The target is an N-acetyltransferase from Clostridia.

Target sequence: MNLQKKEFNKGYDKVAFYSVMGEYFAEKKYRDEMPYLINNEEKEWRLFYYGDTLAGFYGHEEKKGQTCVSGVYVLSAFRHSEVCAVMVKDMIFSFSSIRMTTSNPRLITHLRKNGFRELSRRGCYLTMECANTGHGPEQSGGQYAATFINLAEGYPRSIPEKTERLTPPQSQEQKETEWISTT

Starting minibinder sequence: PEEFSEETKAYYSLFSERQLRNLIIGLRAFLRRNGHLMTRERREETRSDIRNAEEVFEEKFGPLN

Here is the predicted structure of the unmutated complex.
Amino acid sequence: MNLQKKEFNKGYDKVAFYSVMGEYFAEKKYRDEMPYLINNEEKEWRLFYYGDTLAGFYGHEEKKGQTCVSGVYVLSAFRHSEVCAVMVKDMIFSFSSIRMTTSNPRLITHLRKNGFRELSRRGCYLTMECANTGHGPEQSGGQYAATFINLAEGYPRSIPEKTERLTPPQSQEQKETEWISTT
Amino acid sequence: PEEFSEETKAYYSLFSERQLRNLIIGLRAFLRRNGHLMTRERREETRSDIRNAEEVFEEKFGPLN
């Protein structure tokens, strides 16, 4: 089973993005779980799918030569799957220097296994960094991308209801989620 | 303006009811949280996207709320 990735890079179609992601930014149950989930003009996003089912996502933005990752979220149906591990490896393979802040023990465990070190702590929140992954954009293809398929932004795979053209895949069965993500 | 073109309306009509609802509530949330950091032009563009989506939604599915 292959987990597929869809990238929303700078300049992305916000209409297509929010047709999938709107509920996570707007609905009370997700705002309560992710009070720090915030989009802005500088963030780019990666969404991870099994077929048409959204399984997880994270945001990233470049600040002073470092990738700041935020909004790491795995939908509840996939919390005991490979999704979190695959997302962390995707970050490491994609970016040369990474920083993020999280209170999620499961994510912290994955980060430590993958060479992230703790920079600071504020209460239950740890800021962690992988300062030299040895990787970057354009270098992420070979050895580990065999489990990923990059989808072009703005080209949804299917239109299940009243449309005949392009729409983003929908996450239809993951209404209940208990995963708590960073910002 | 008359800029709610047939092309724009056709694009929004490709979305399912659930997707269009997600789009509307997501853009509203984005504008609410980020509007003060956006230029006037970007805010108006976002408002226009919301109005376009709301119009298509109401035409096809009835009132949003």

All structures and binding effects described here are computed predictions, not measurements.

## Step 1: S16N, N22L and L27S

Combining S16N in a binder loop with N22L and L27S on helix 2 greatly reduces predicted binding. In the starting design, binder N22 hydrogen-bonds to target E23 and the backbone of S19 and E23, binder L27 rests against target Y18, and binder S16 only grazes the target. The variant cannot be placed reliably, so its contacts are unknown and no single substitution can be blamed. The start remains the running best.

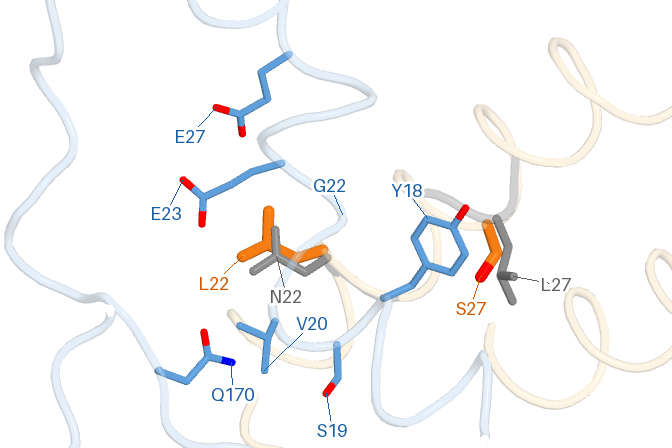
N22L and L27S, laid onto the earlier pose near target Y18, S19 and E23, with old side chains gray, new ones orange and target residues blue. Throughout, dashed lines are the polar contacts of just the one model drawn; the text counts only contacts that most of the models share.

## Step 2: L27W, R33Q and N34S

With L27W, R33Q and N34S, all on helix 2, the design comes out far ahead in the prediction. The tryptophan reaches target V15 as well as Y18. Binder Q33 lies against target I38, replacing the arginine's hydrogen bond to the target L37 backbone, while binder S34 preserves a bond to the target N39 backbone. The pose also shifts, so the credit belongs to the set, and all three are carried forward.

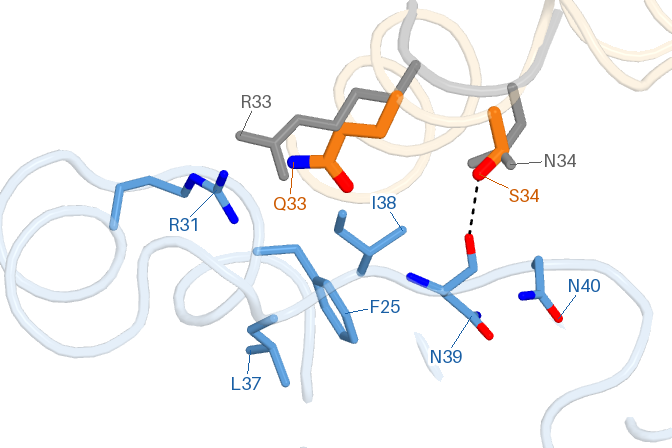
R33Q and N34S beside target L37, I38, N39 and N40.

## Step 3: S16Y

The loop substitution S16Y reduces predicted binding and is dropped. Neither serine nor tyrosine holds a steady contact with the target, but the binder moves, and its F15 and Q19 lose touch with target S19. The larger ring may act indirectly, by changing how its neighbors sit.

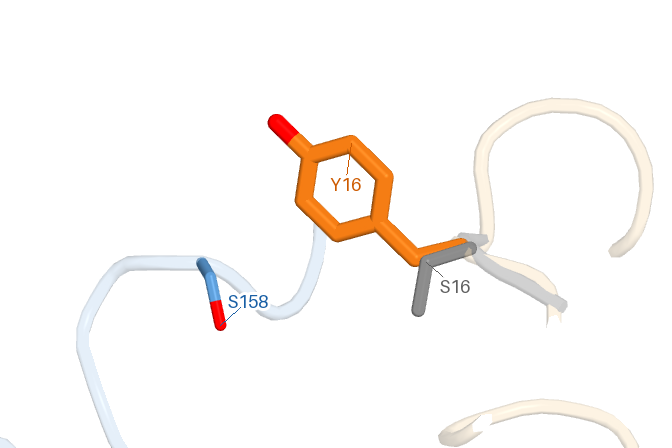
S16Y with target S158, the old binder laid onto the new pose.

## Step 4: I25R

I25R, on helix 2, comes out behind in the prediction. Isoleucine covers target G22, E23, A26 and E27, whereas arginine only brushes A26 and E27 and forms no salt bridge with either glutamate. It seems to give up close packing without gaining a charge pair in return. The running best keeps I25.

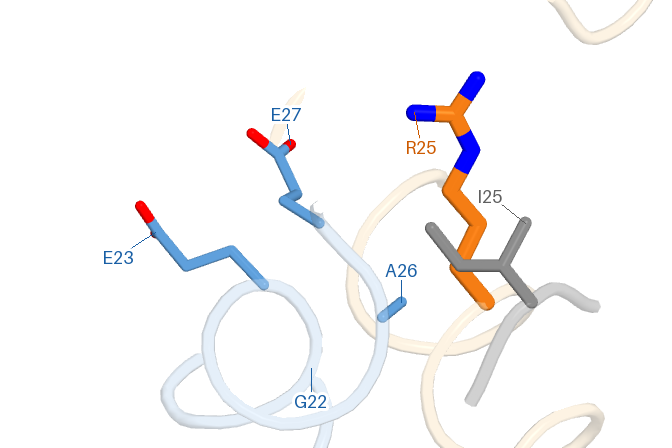
I25R opposite target G22, E23, A26 and E27.

## Step 5: S34A

Predicted binding is essentially unchanged by S34A on helix 2. Alanine lacks the hydroxyl that bonds to the target N39 backbone, but binder Q33 picks up backbone hydrogen bonds to target L37 and N39, which may compensate. Serine stays.

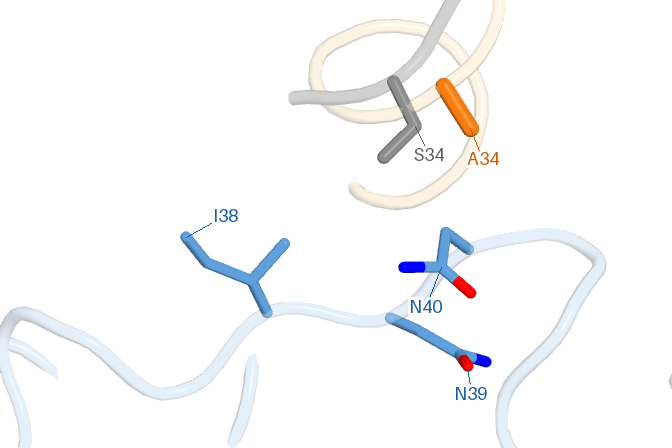
S34A next to target I38, N39 and N40.

## Step 6: F30E

F30E, on helix 2, improves predicted binding and joins the running best. Phenylalanine lies among target K14, Y18, N39, N40 and E41. Glutamate still leans on Y18, and adds a hydrogen bond to it and a salt bridge with K14, although it sits near the like charge of E41. A slimmer side chain may suit this partly polar site better than the ring does, with the new polar bonds offsetting the repulsion.

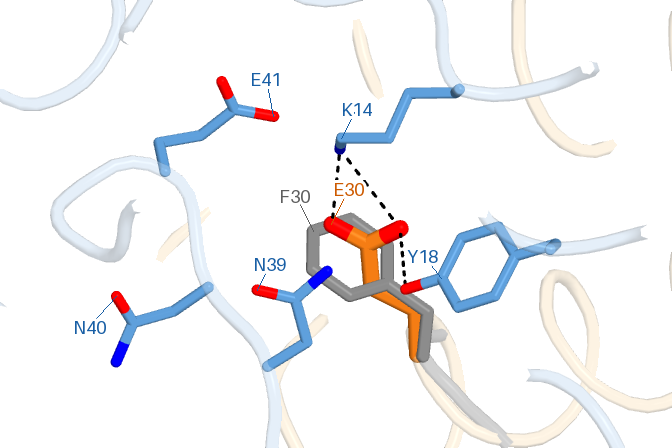
F30E among target K14, Y18 and E41, the old binder laid onto the new pose.

## Step 7: Y11F

On helix 1, Y11F leaves predicted binding about where it was. Both rings contact target V15, and the tyrosine makes no hydrogen bond to the target in the running best, so its hydroxyl appears dispensable. A new salt bridge between binder R21 and target E27 brings no net advantage, and Y11 is retained.

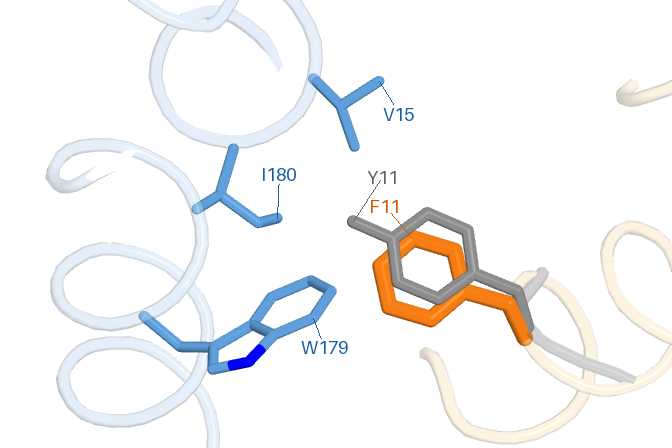
Y11F with target V15, W179 and I180, the old binder laid onto the new pose.

## Step 8: E30G

E30G puts the design far behind in the prediction. Glycine loses all of the glutamate's interactions with target K14 and Y18, and binder Q33 and S34 let go of target I38 and N39. The missing side chain is the likely cause, perhaps compounded by glycine's tendency to loosen a helix. The running best keeps E30.

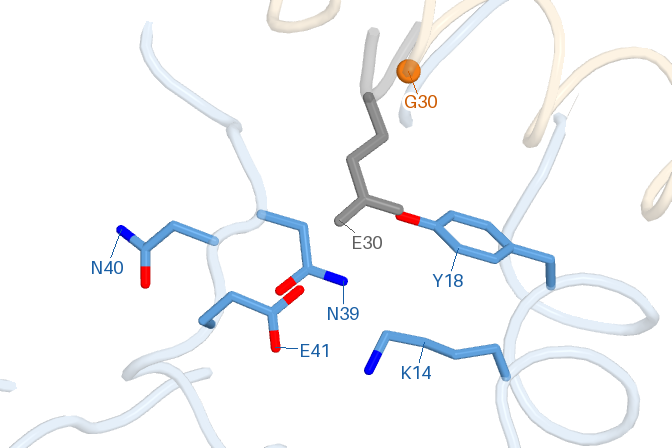
E30G facing target K14, Y18, N39 and E41.

## Step 9: L23I and W27L

Predicted binding is improved by L23I together with W27L, which restores the starting leucine. On helix 2, binder I23 touches target S19 in addition to V15, while binder L27 gives up V15 and keeps target Y18. In the shifted pose, binder Y12 and D49 also meet V15, and binder Y11 hydrogen-bonds to target D13. The binder may now close more snugly around V15, though the two substitutions cannot be separated. Both are carried forward.

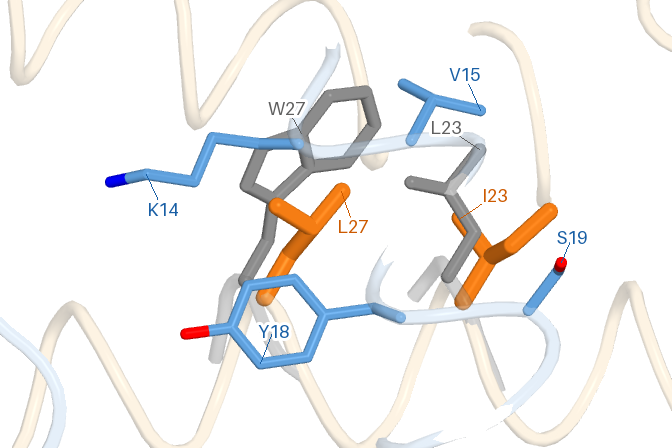
L23I and W27L against target K14, V15, Y18 and S19.

## Step 10: Y11F, I25Q and E45Q

Y11F, I25Q and E45Q, one on each helix, leave predicted binding roughly unchanged and are not kept. Binder F11 holds target V15 but loses the bond to D13. Binder Q25 stays against target A26 and trades the contact with G22 for a hydrogen bond to E27, possibly an even exchange. Binder position 45 has no steady target partner in either form.

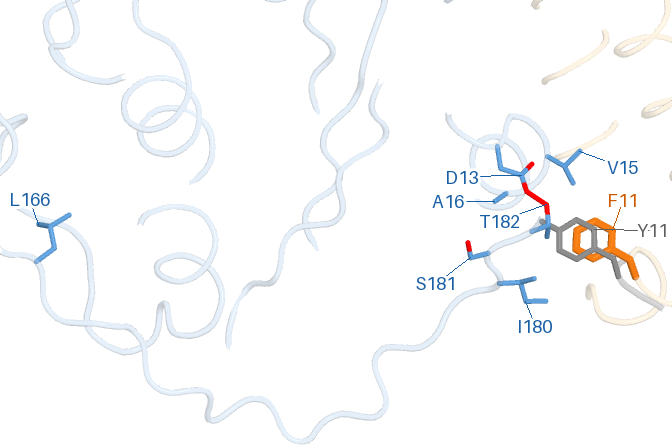
Y11F near target D13, V15 and A16.

## Step 11: Y11F and N22G

Pairing Y11F with N22G comes out about level in the prediction. The bond to target D13 goes again, and glycine surrenders the asparagine's hydrogen bonds to target S19 and E23, only skimming the surface. The contacts do not explain why this costs so little, but those bonds seem not to be essential. The running best stands.

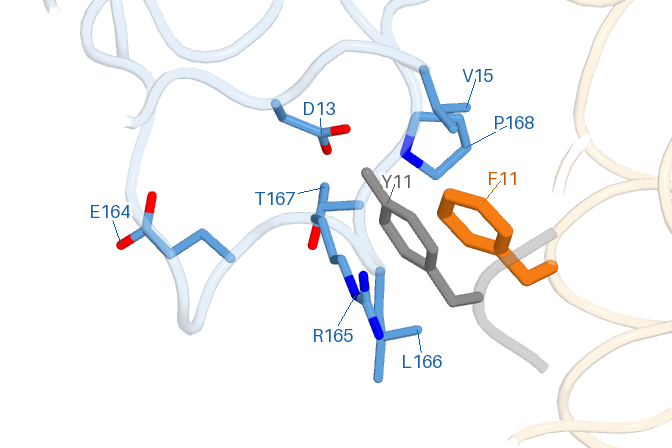
Y11F with target D13, V15 and L166.

## Step 12: N22D, L27V and Q33M

Predicted binding falls sharply with N22D, L27V and Q33M, and the set is discarded. Binder D22 loses the asparagine's hydrogen bonds and brings a negative charge close to target E23 and E27. Binder V27 still meets target Y18, and binder M33 exchanges a bond to the target F25 backbone for contact with I38. Since glycine is tolerated at binder position 22, repulsion is a more plausible cause than lost bonds, though the other substitutions may contribute.

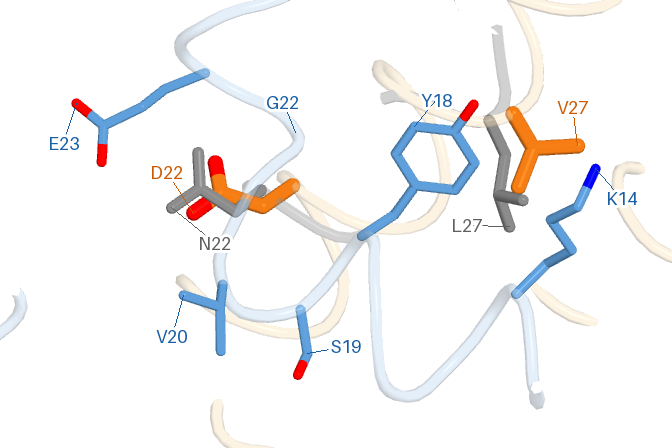
N22D and L27V beside target Y18, S19, G22 and E23.

## Step 13: Y11I, N22V and E45Q

The variant with Y11I, N22V and E45Q comes out far behind in the prediction and is not kept. Binder I11 no longer reaches target D13 or V15. Binder V22 sits against target S19, G22 and E23 without hydrogen bonds, and binder Q45 has no steady contact. Losing the ring over V15 and pressing a branched, nonpolar group against polar atoms are both plausible costs.

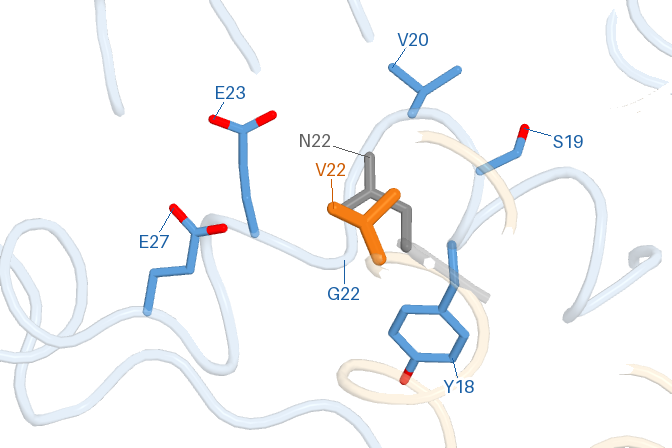
N22V opposite target S19, G22 and E23.

## Step 14: S34Y

S34Y makes no appreciable difference to predicted binding. Tyrosine replaces the hydrogen bond to the target N39 backbone with packing against N40, and binder Q33 regains target I38. This part of helix 2 appears to accept both small and large side chains. The running best keeps serine.

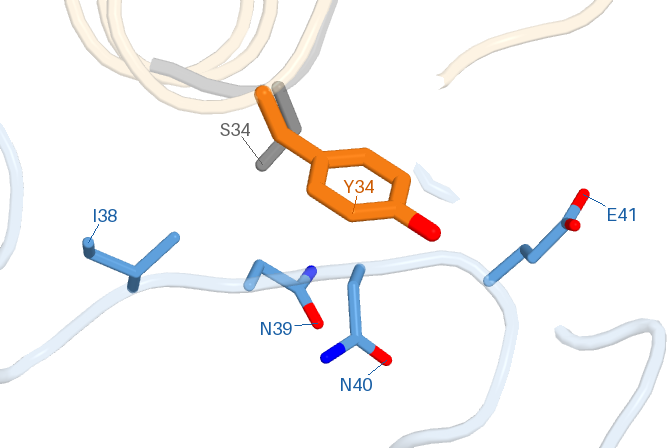
S34Y alongside target I38, N39, N40 and E41.

## Step 15: N22L and I23H

Together, N22L and I23H strongly reduce predicted binding, so neither is adopted. Binder L22 touches target S19 and E23 but loses the hydrogen bonds. Binder H23 keeps target V15 and leaves S19 for K14, bonding to its backbone. Binder F15 also loses target S19, and binder D49 loses V15. One or both new side chains may fit poorly against the target helix and displace the surrounding packing.

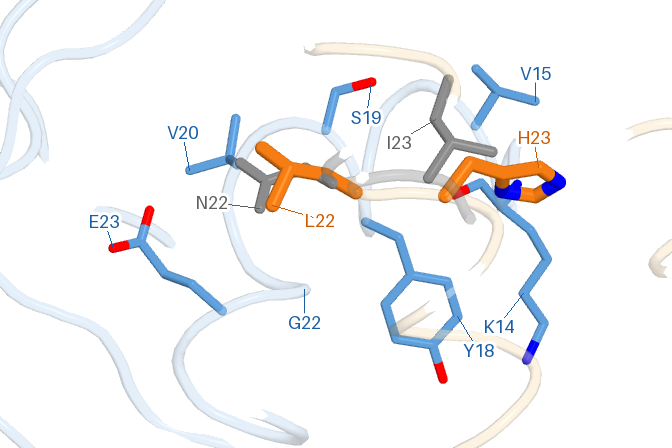
N22L and I23H along target K14, V15, S19 and E23.

## Step 16: E30I

With E30I, predicted binding is about the same. Isoleucine forfeits the salt bridge to target K14 and the hydrogen bond to Y18, but nestles against target Y18 and F25 and removes the like charge near E41. Taken with the phenylalanine and glycine results, this suggests that a medium-sized side chain against Y18 matters more than charge. Glutamate stays.

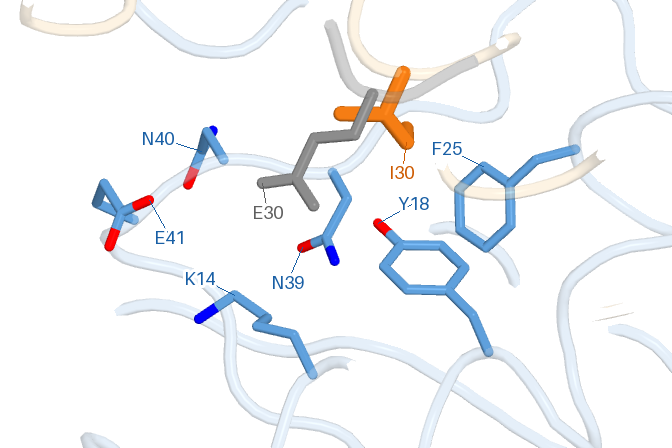
E30I among target K14, Y18, F25 and E41.

## Step 17: R18K and R42Q

R18K on helix 2 and R42Q on helix 3 leave predicted binding effectively unchanged and are not carried forward. Lysine keeps the salt bridge to target E23 but not the one to E173. Glutamine still touches target E41, losing both that salt bridge and an unfavorable approach to target K14. These effects may roughly cancel.

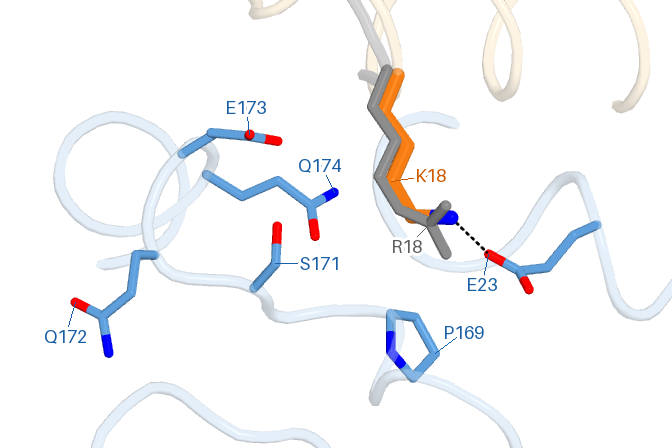
R18K with target E23 and E173.

## Step 18: Q19M, I23K and A29E

Q19M, I23K and A29E, all on helix 2, land far behind in the prediction and are dropped. In the running best, binder Q19 contacts target S19, binder I23 contacts target V15 and S19, and binder A29 fits against target F25 and A26. No dependable bound arrangement emerges for the variant. Placing charges at two nonpolar contacts is a plausible cause, but there are no new contacts to confirm it.

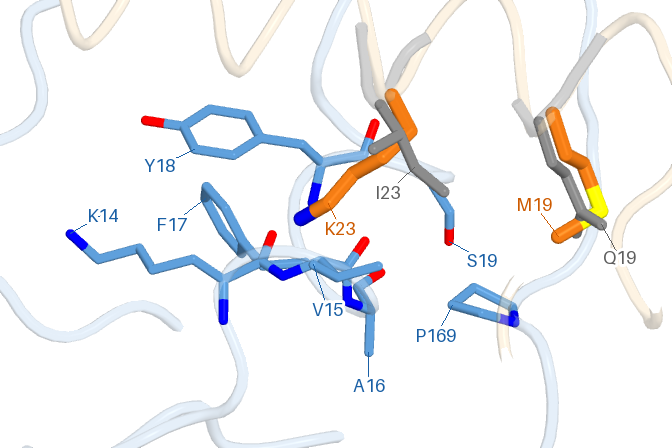
I23K and Q19M, laid onto the earlier pose near target V15, Y18 and S19.

## What the predictions favor

The best design overall comes from step 9. It differs from the start by L23I, F30E, R33Q and N34S, comes out far ahead of it in the prediction, and has a confidently modelled interface.

Final sequence: PEEFSEETKAYYSLFSERQLRNIIIGLRAELRQSGHLMTRERREETRSDIRNAEEVFEEKFGPLN

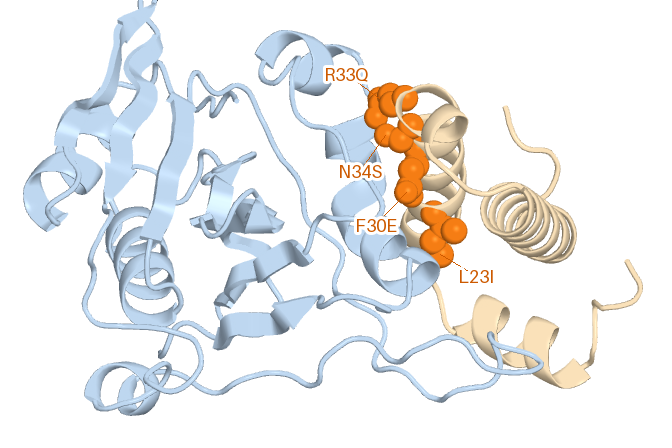
The final complex, with the target pale blue, the binder pale orange and the side chains that differ from the start as orange spheres.

The predictions favor a binder whose helix 2 runs along the target's helical surface from K14 to A26, with nonpolar packing around target V15 and Y18. Binder I23 and L27 do better there as a pair than leucine and tryptophan, supported by binder Y11, Y12 and F15. Phenylalanine serves as well as tyrosine at position 11.

Binder position 30 does best with a medium-sized side chain against target Y18, either glutamate or isoleucine. Phenylalanine is poorer, and glycine is very costly. Position 25 favors a side chain that stays against target A26: isoleucine does so, glutamine is tolerated in combination, and arginine falls behind. Position 22 accepts asparagine or glycine. Binder Q33 and S34 belong to a strongly favored set, but position 34 also takes alanine or tyrosine, and the salt bridges to target E173 and E41 appear optional.

The predictions argue against tyrosine at binder position 16. With less certainty, because these appear only in combinations, they also argue against aspartate, valine or leucine at 22, histidine or lysine at 23, isoleucine at 11, serine at 27 and glutamate at 29.